Shaping a minibinder against a tetratricopeptide repeat protein

The starting design is a helical minibinder of 68 residues that lays its first and third helices against a tetratricopeptide repeat protein from Bacteroidales. Nothing here is measured: every structure and outcome is a computed prediction.

Target: MQISVLICPVYINKNYLCVSESRKTKEMEQIDNLKELINQGDVDTAIKQLDQLLQDTSAKEEKDTLYYLRGNAYRKKGDWKQALDNYQYAIEINPDSPAAQARKMAIDILNFYNKDMFNQ

Starting binder: QSVKEKIKELVKLLMKAVQKGDKAKVEELEKEILEILASDESLDPEYKKEIRKFVRLVRKMPELDEDQ

The predicted pose of the binder on its target:
Amino acid sequence: MQISVLICPVYINKNYLCVSESRKTKEMEQIDNLKELINQGDVDTAIKQLDQLLQDTSAKEEKDTLYYLRGNAYRKKGDWKQALDNYQYAIEINPDSPAAQARKMAIDILNFYNKDMFNQ
Amino acid sequence: QSVKEKIKELVKLLMKAVQKGDKAKVEELEKEILEILASDESLDPEYKKEIRKFVRLVRKMPELDEDQ
């Protein structure tokens, strides 16, 4: 039984399903490219792209991931305030986001660095 | 140069490496700090315990970035 072929008239026009999966794959590739930019230290380019994606309504389903990545980019830029804020934005959308652990670790690291015991 | 001042200097370098996500540098600095703490007899044991906790915590941050 070829249910997906017979039920979907667009499969007669083969490109409909391929276009839909191609757009989803393209979005995953864009996220992978952003991760690579951040890993390489090209954080300003990554932040510009993330700003644009977060303003674009077409990226709604991956917003928690985008905020998490922008948090990572800001951290590598040395902007800890923006890093923590963006991690929190991700957590508010998805409490199971990796940003939850990243935010906790960042706070713990910053608190330790500022301890009197360490700095005296 | 006291051992405590050396540890403080290494921890500052470690923080910068963690900020940048430089995993190789983080591992290098972790090793150096832990070796100094293991061989040292002059530092307060509670201070050494806190530094080891910090080193372990900081090491996780670069690994988390790679798992993305």

Residues belong to the binder unless assigned to the target. Met15, Leu57, Val58 and Met61 gather around the target's Ile109, while Asp65 forms a salt bridge with the target's Arg75. Each step alters the template, meaning the best design so far, and is compared with it.

1. Do glutamate in place of Lys12 and valine in place of Phe54 make a better predicted binder? No, a worse one. Lys12 only grazes the target's Tyr113, whereas Phe54 rests on the target's Phe112. The variant cannot be placed reliably. Losing the aromatic contact may matter, but the changes are not separated.

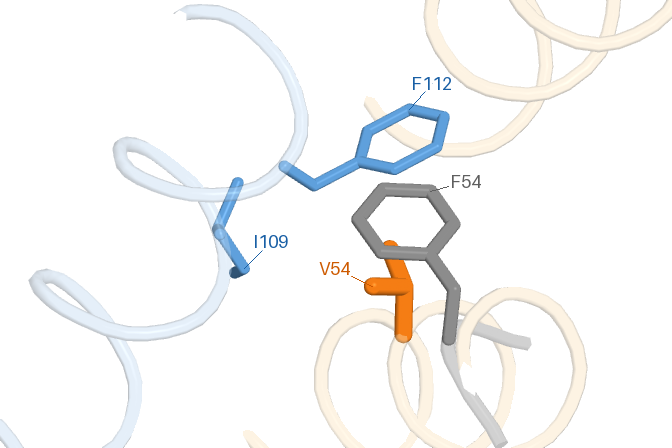
Valine (orange) in place of Phe54 (gray), with the target's Ile109 and Phe112 (blue). Here and below, any dashes link polar atoms that lie close in one sampled model; the text goes by what most predictions agree on, which may be fewer bonds.

2. Would asparagine in place of Gly21 be preferred for engaging the target? No, the template is predicted to bind better. This loop glycine brushes the target's Arg75 and Lys76, and the variant's position is uncertain. The loop may need glycine's backbone freedom.

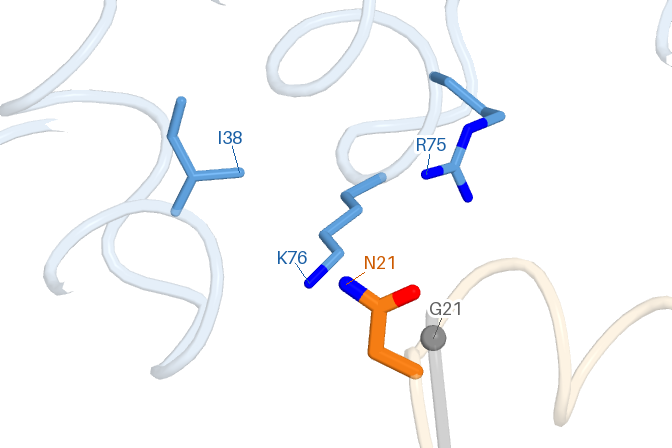
Asparagine in place of Gly21, overlaid on the earlier pose, near the target's Arg75 and Lys76.

3. What is the outcome of glutamate in place of Asp65? Improved predicted binding, making this the template. Both acids pair with the target's Arg75, though Met61 now loses touch with that arginine. The longer side chain may reach the positive charge more comfortably.

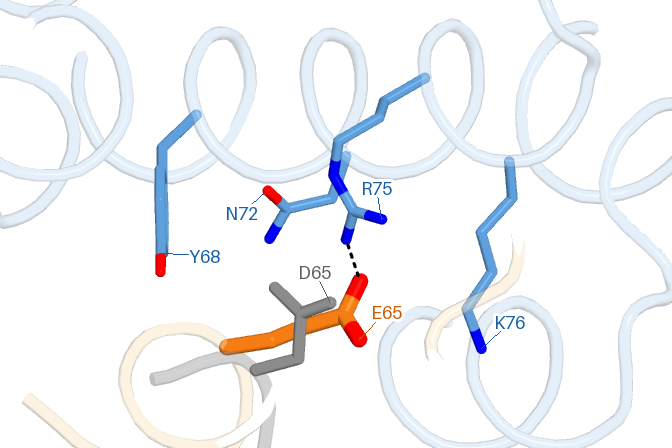
Glutamate in place of Asp65, with the target's Tyr68, Asn72, Arg75 and Lys76.

4. Do isoleucine in place of Gly21 and methionine in place of Leu57 favor or disfavor binding? They disfavor it in the model. Ile21 makes only glancing contact. Met57 trades the target's Met105 for its Phe112, and Gln19's backbone loses its hydrogen bond to the target's Arg75. Either change could be responsible.

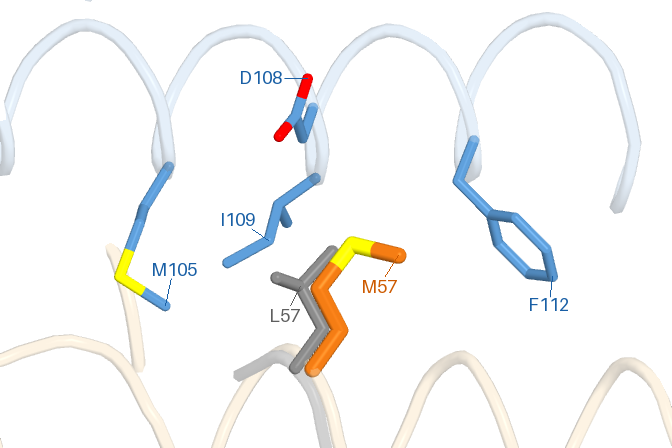
Methionine in place of Leu57, with the target's Met105, Asp108, Ile109 and Phe112.

5. Do proline in place of Met15 and leucine in place of Phe54 give the target a stronger partner? No, a far weaker one, by prediction. The original residues cover the target's Ile109, Phe112 and Tyr113, and the variant finds no dependable placement. Proline probably disrupts the first helix, although leucine may share the blame.

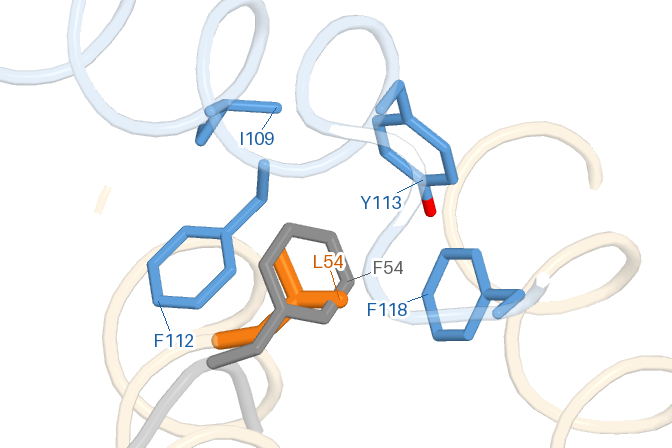
Leucine in place of Phe54, with the target's Ile109, Phe112 and Tyr113.

6. Are methionine in place of Lys12 and arginine in place of Tyr47 a help or a hindrance? A large predicted hindrance. Position 12 stays peripheral. Arg47 keeps tyrosine's contact with the target's Met117 and adds a hydrogen bond to its backbone, while Met61 leaves the target's Ala106. These contacts do not explain so large a drop.

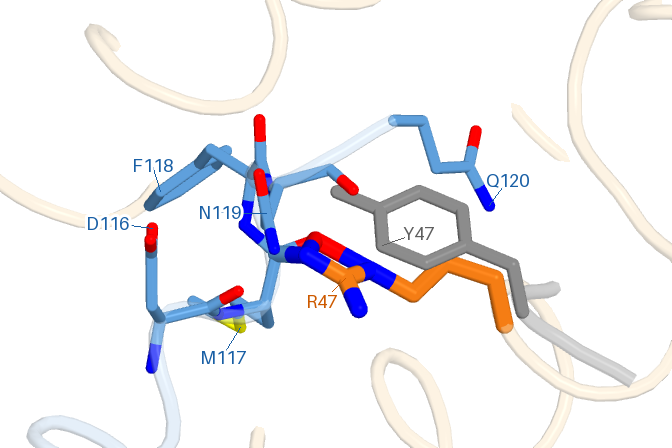
Arginine in place of Tyr47, with the target's Asp116, Met117 and Phe118.

7. Does arginine in place of Leu57 make a better binder? No, the model makes it worse. Leucine lies against the target's Met105, Asp108 and Ile109. Arginine instead forms a salt bridge with that aspartate, and the binder shifts. The charge pair apparently cannot repay the lost nonpolar contact.

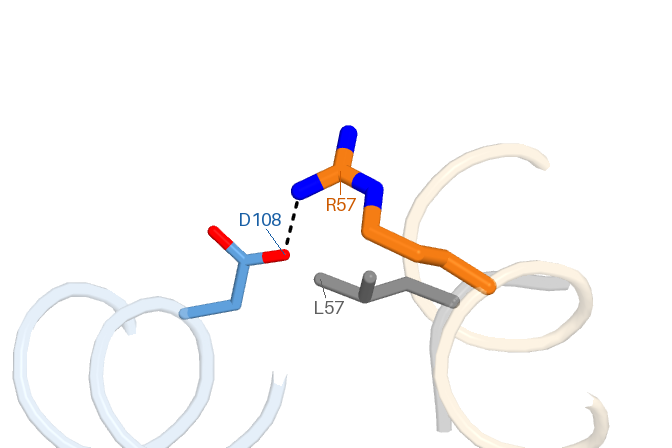
Arginine in place of Leu57, with the old binder overlaid on the new pose, beside the target's Asp108.

8. Would aspartate in place of Met61 be preferred? No, the template is expected to bind far better. Methionine nestles among the target's Met105, Ala106 and Ile109, and the variant has no trustworthy pose. A short, charged side chain probably pays heavily for shedding water in this oily patch.

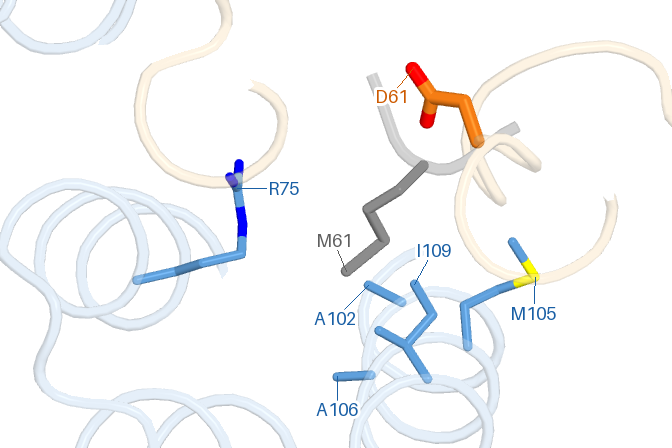
Aspartate in place of Met61, overlaid on the earlier pose, near the target's Met105, Ala106 and Ile109.

9. How does isoleucine in place of Met15 fare? Predicted binding is impaired. Isoleucine keeps the target's Tyr113 but loses its Ile109, as does Leu57. A shorter side chain that branches near the backbone seems unable to span this site.

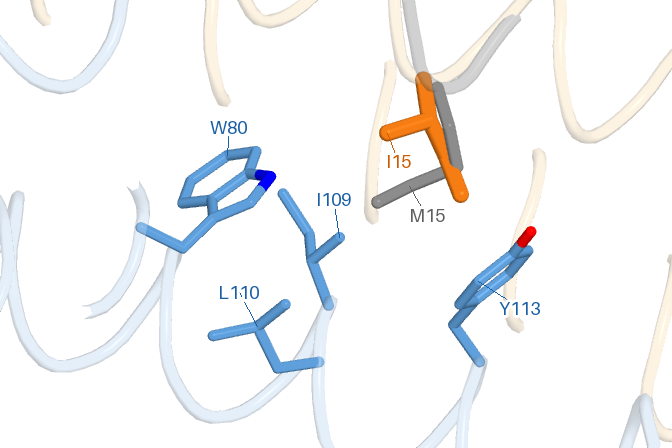
Isoleucine in place of Met15, with the target's Trp80, Ile109, Leu110 and Tyr113.

10. Does leucine in place of Met61 favor binding? It is predicted to disfavor it. Leucine keeps the target's Met105 and Ile109 but exchanges its Ala106 for its Arg75. Being hydrophobic is apparently not enough, and methionine's slender, flexible chain may fit more deeply.

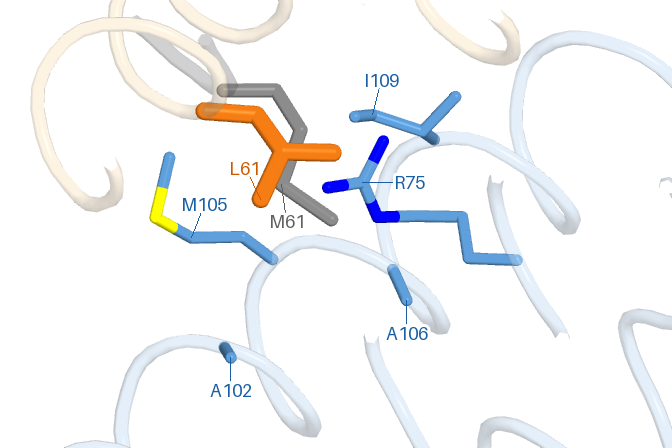
Leucine in place of Met61, with the target's Arg75, Met105, Ala106 and Ile109.

11. Does alanine in place of Val58 give the target a stronger partner? No, a roughly equivalent one in the model, so valine stays. Alanine falls short of the target's Ile109, while Met15 gains the target's Trp80 and Leu110. Valine's contact may be minor, or offset by those gains.

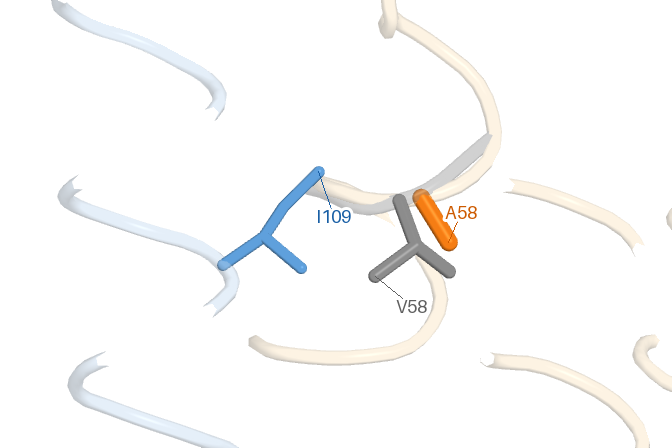
Alanine in place of Val58, with the target's Ile109.

12. What is the verdict on tyrosine in place of Gln19? A major hindrance to predicted binding. Glutamine fits against the target's Gly78 and Trp80, with its backbone hydrogen-bonded to the target's Arg75. The variant cannot be positioned with confidence, perhaps because the ring is too bulky here.

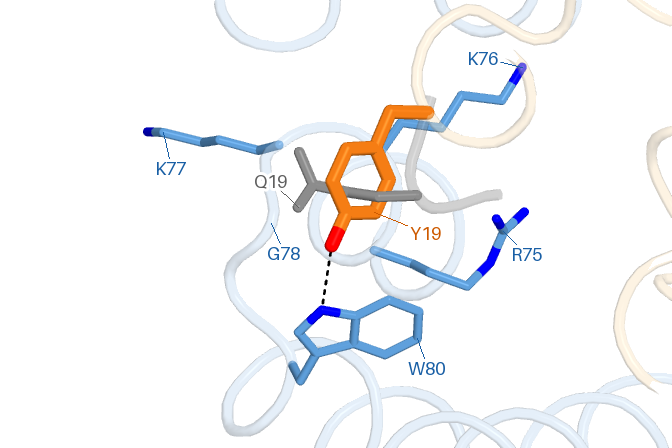
Tyrosine in place of Gln19, with the target's Arg75, Gly78 and Trp80.

13. Do tryptophan in place of Lys53 and phenylalanine in place of Leu64 make a better binder? No, a worse one is predicted. Position 53 moves from the target's Phe112 to its Asp108. Phe64 gives up leucine's hold on the target's Gln101, Ala102 and Met105. Either large ring could be at fault.

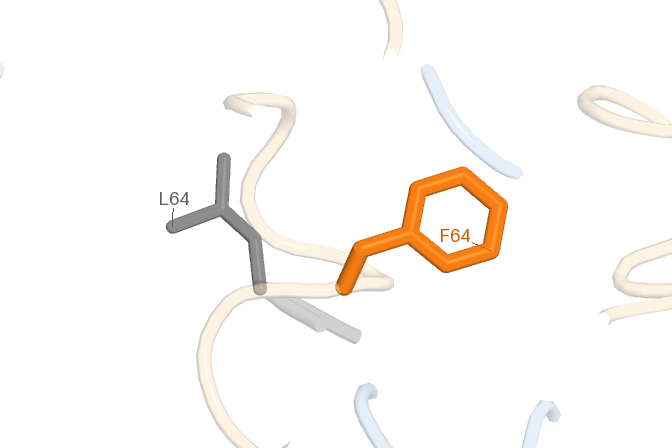
Phenylalanine in place of Leu64, with the old binder overlaid on the new pose and no target residue near enough to draw.

14. Would isoleucine in place of Leu64 be preferred? No, the model prefers the template. Isoleucine also makes no lasting contact with the patch around the target's Ala102. Since these side chains are isomers, shape or helix preference probably makes the difference.

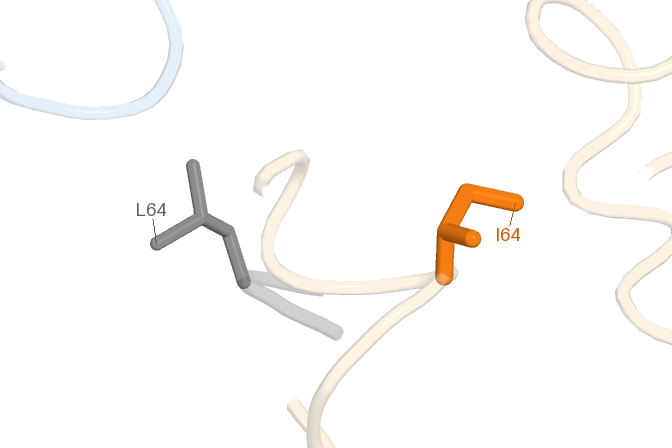
Isoleucine in place of Leu64, with the old binder overlaid on the new pose and no target residue within drawing range.

15. What comes of phenylalanine in place of Met15? Predicted binding improves, and this becomes the template. The ring retains the target's Ile109 and Tyr113 and adds its Trp80 and Leu110, while Gln19 gains a hydrogen bond to that tryptophan. Phenylalanine seems to fill a hydrophobic hollow that methionine fills partly and isoleucine less well.

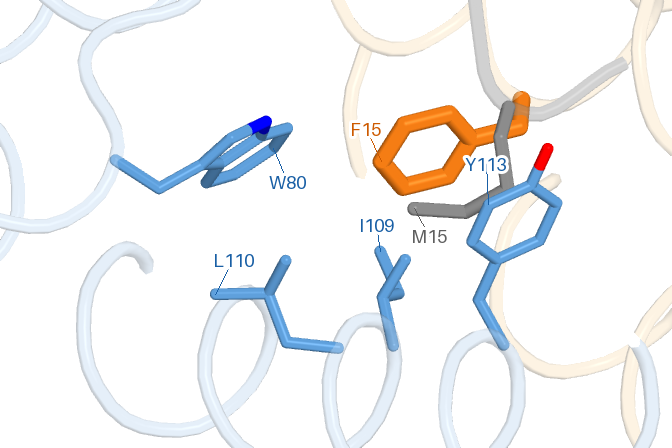
Phenylalanine in place of Met15, with the target's Trp80, Ile109, Leu110 and Tyr113.

16. On this template, does arginine in place of Leu57 favor or disfavor binding? It strongly disfavors predicted binding. Arginine again pairs with the target's Asp108, and touches its Met105, but abandons its Ile109. Val11 and Phe54 lose the target's Tyr113. Once more, hydrophobic fit appears to outweigh a salt bridge.

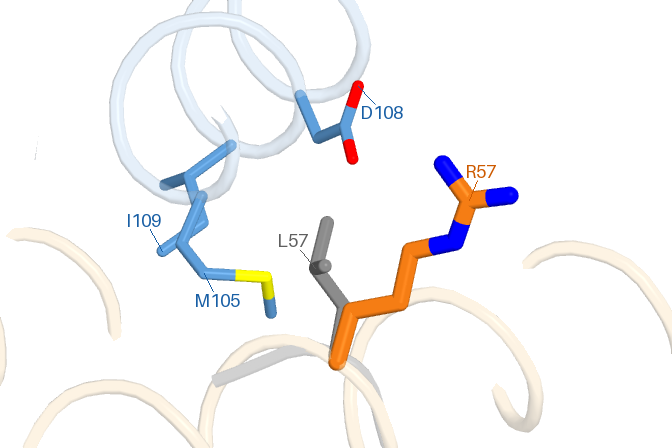
Arginine in place of Leu57, with the target's Met105, Asp108 and Ile109.

17. Does histidine in place of Leu64 offer a stronger partner? No, a weaker one is expected. Leucine's contacts with the target's Gln101 and Ala102 vanish, and nothing steady replaces them. As with phenylalanine and isoleucine, the shape seems ill suited.

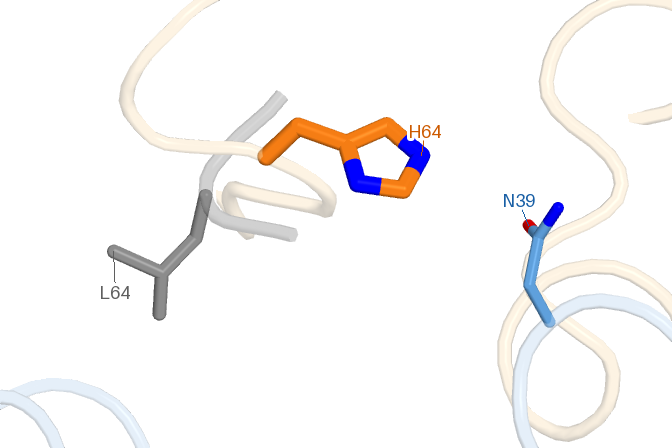
Histidine in place of Leu64, with the old binder overlaid on the new pose, and the target's Asn39.

18. Are phenylalanine in place of Lys4 and asparagine in place of Gln68 a help or a hindrance? A predicted help, and both enter the template. Phe4 reaches the target's Gln120, where lysine has no steady contact. Asn68 drops glutamine's hydrogen bond to the target's Tyr68 but still leans on that ring, touches the target's Pro98, and hydrogen-bonds through its backbone to the target's Lys35. Neither change can be credited alone.

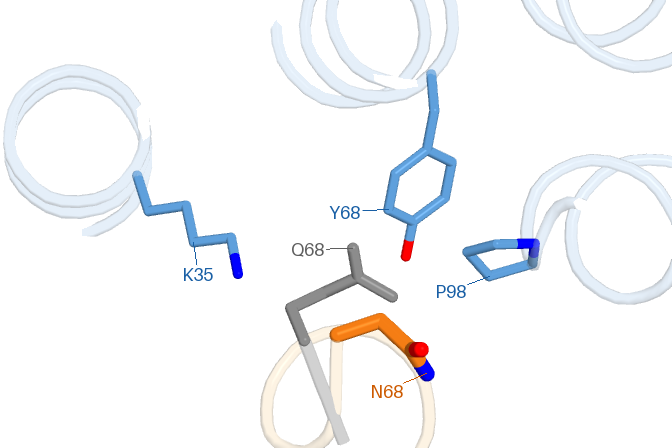
Asparagine in place of Gln68, with the target's Lys35, Tyr68 and Pro98.

19. Does valine in place of Lys8 make a better binder? No, it is about the same in the model, so lysine stays. Lysine skims the target's Asp116 and Gln120, whereas valine sits against the target's Phe118. This contact near the target's chain end seems to add little.

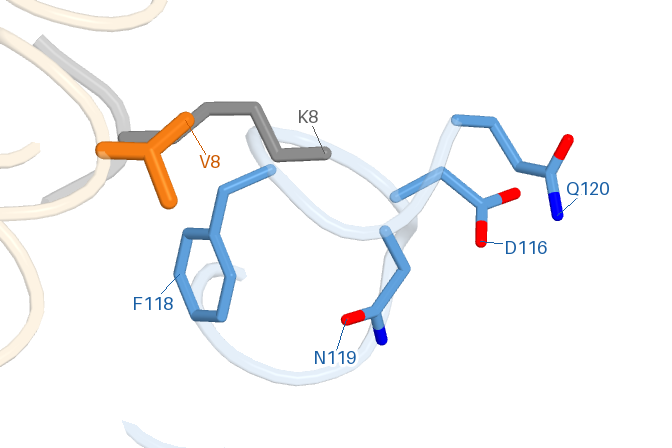
Valine in place of Lys8, with the target's Asp116, Phe118 and Gln120.

The best design comes from step 18 and carries Phe4, Phe15, Glu65 and Asn68. It is predicted to bind far better than the start, with a confidently modelled interface.

Final binder: QSVFEKIKELVKLLFKAVQKGDKAKVEELEKEILEILASDESLDPEYKKEIRKFVRLVRKMPELEEDN

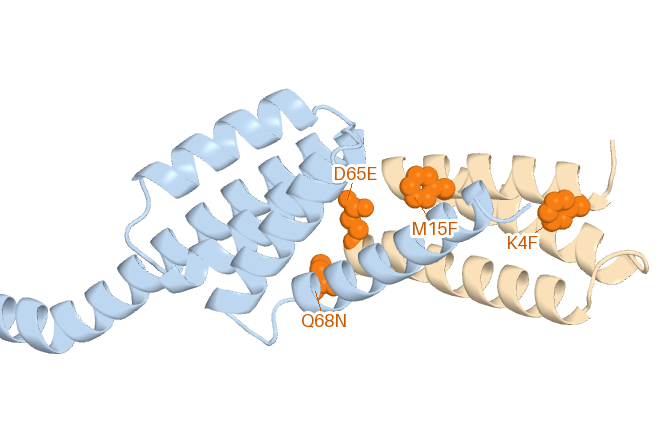
The final complex, with the target pale blue, the binder pale orange and side chains that differ from the start as orange spheres.

The predictions favor a closely fitted hydrophobic core: phenylalanine at 15 against the target's Trp80, Ile109, Leu110 and Tyr113, with leucine at 57, methionine at 61 and leucine at 64 along the helix bearing the target's Met105. Phe54 covers the target's Phe112, though it is never changed alone. At the rim, they favor glutamate at 65 for the target's Arg75 and Lys76, glutamine at 19 beside the target's Trp80, glycine at 21, and Phe4 and Asn68 as a pair. Positions 8 and 58 tolerate the small nonpolar replacements tried. The predictions argue against charge at 57 or 61, tyrosine at 19, and assuming that similar hydrophobic side chains are interchangeable at 15, 61 or 64.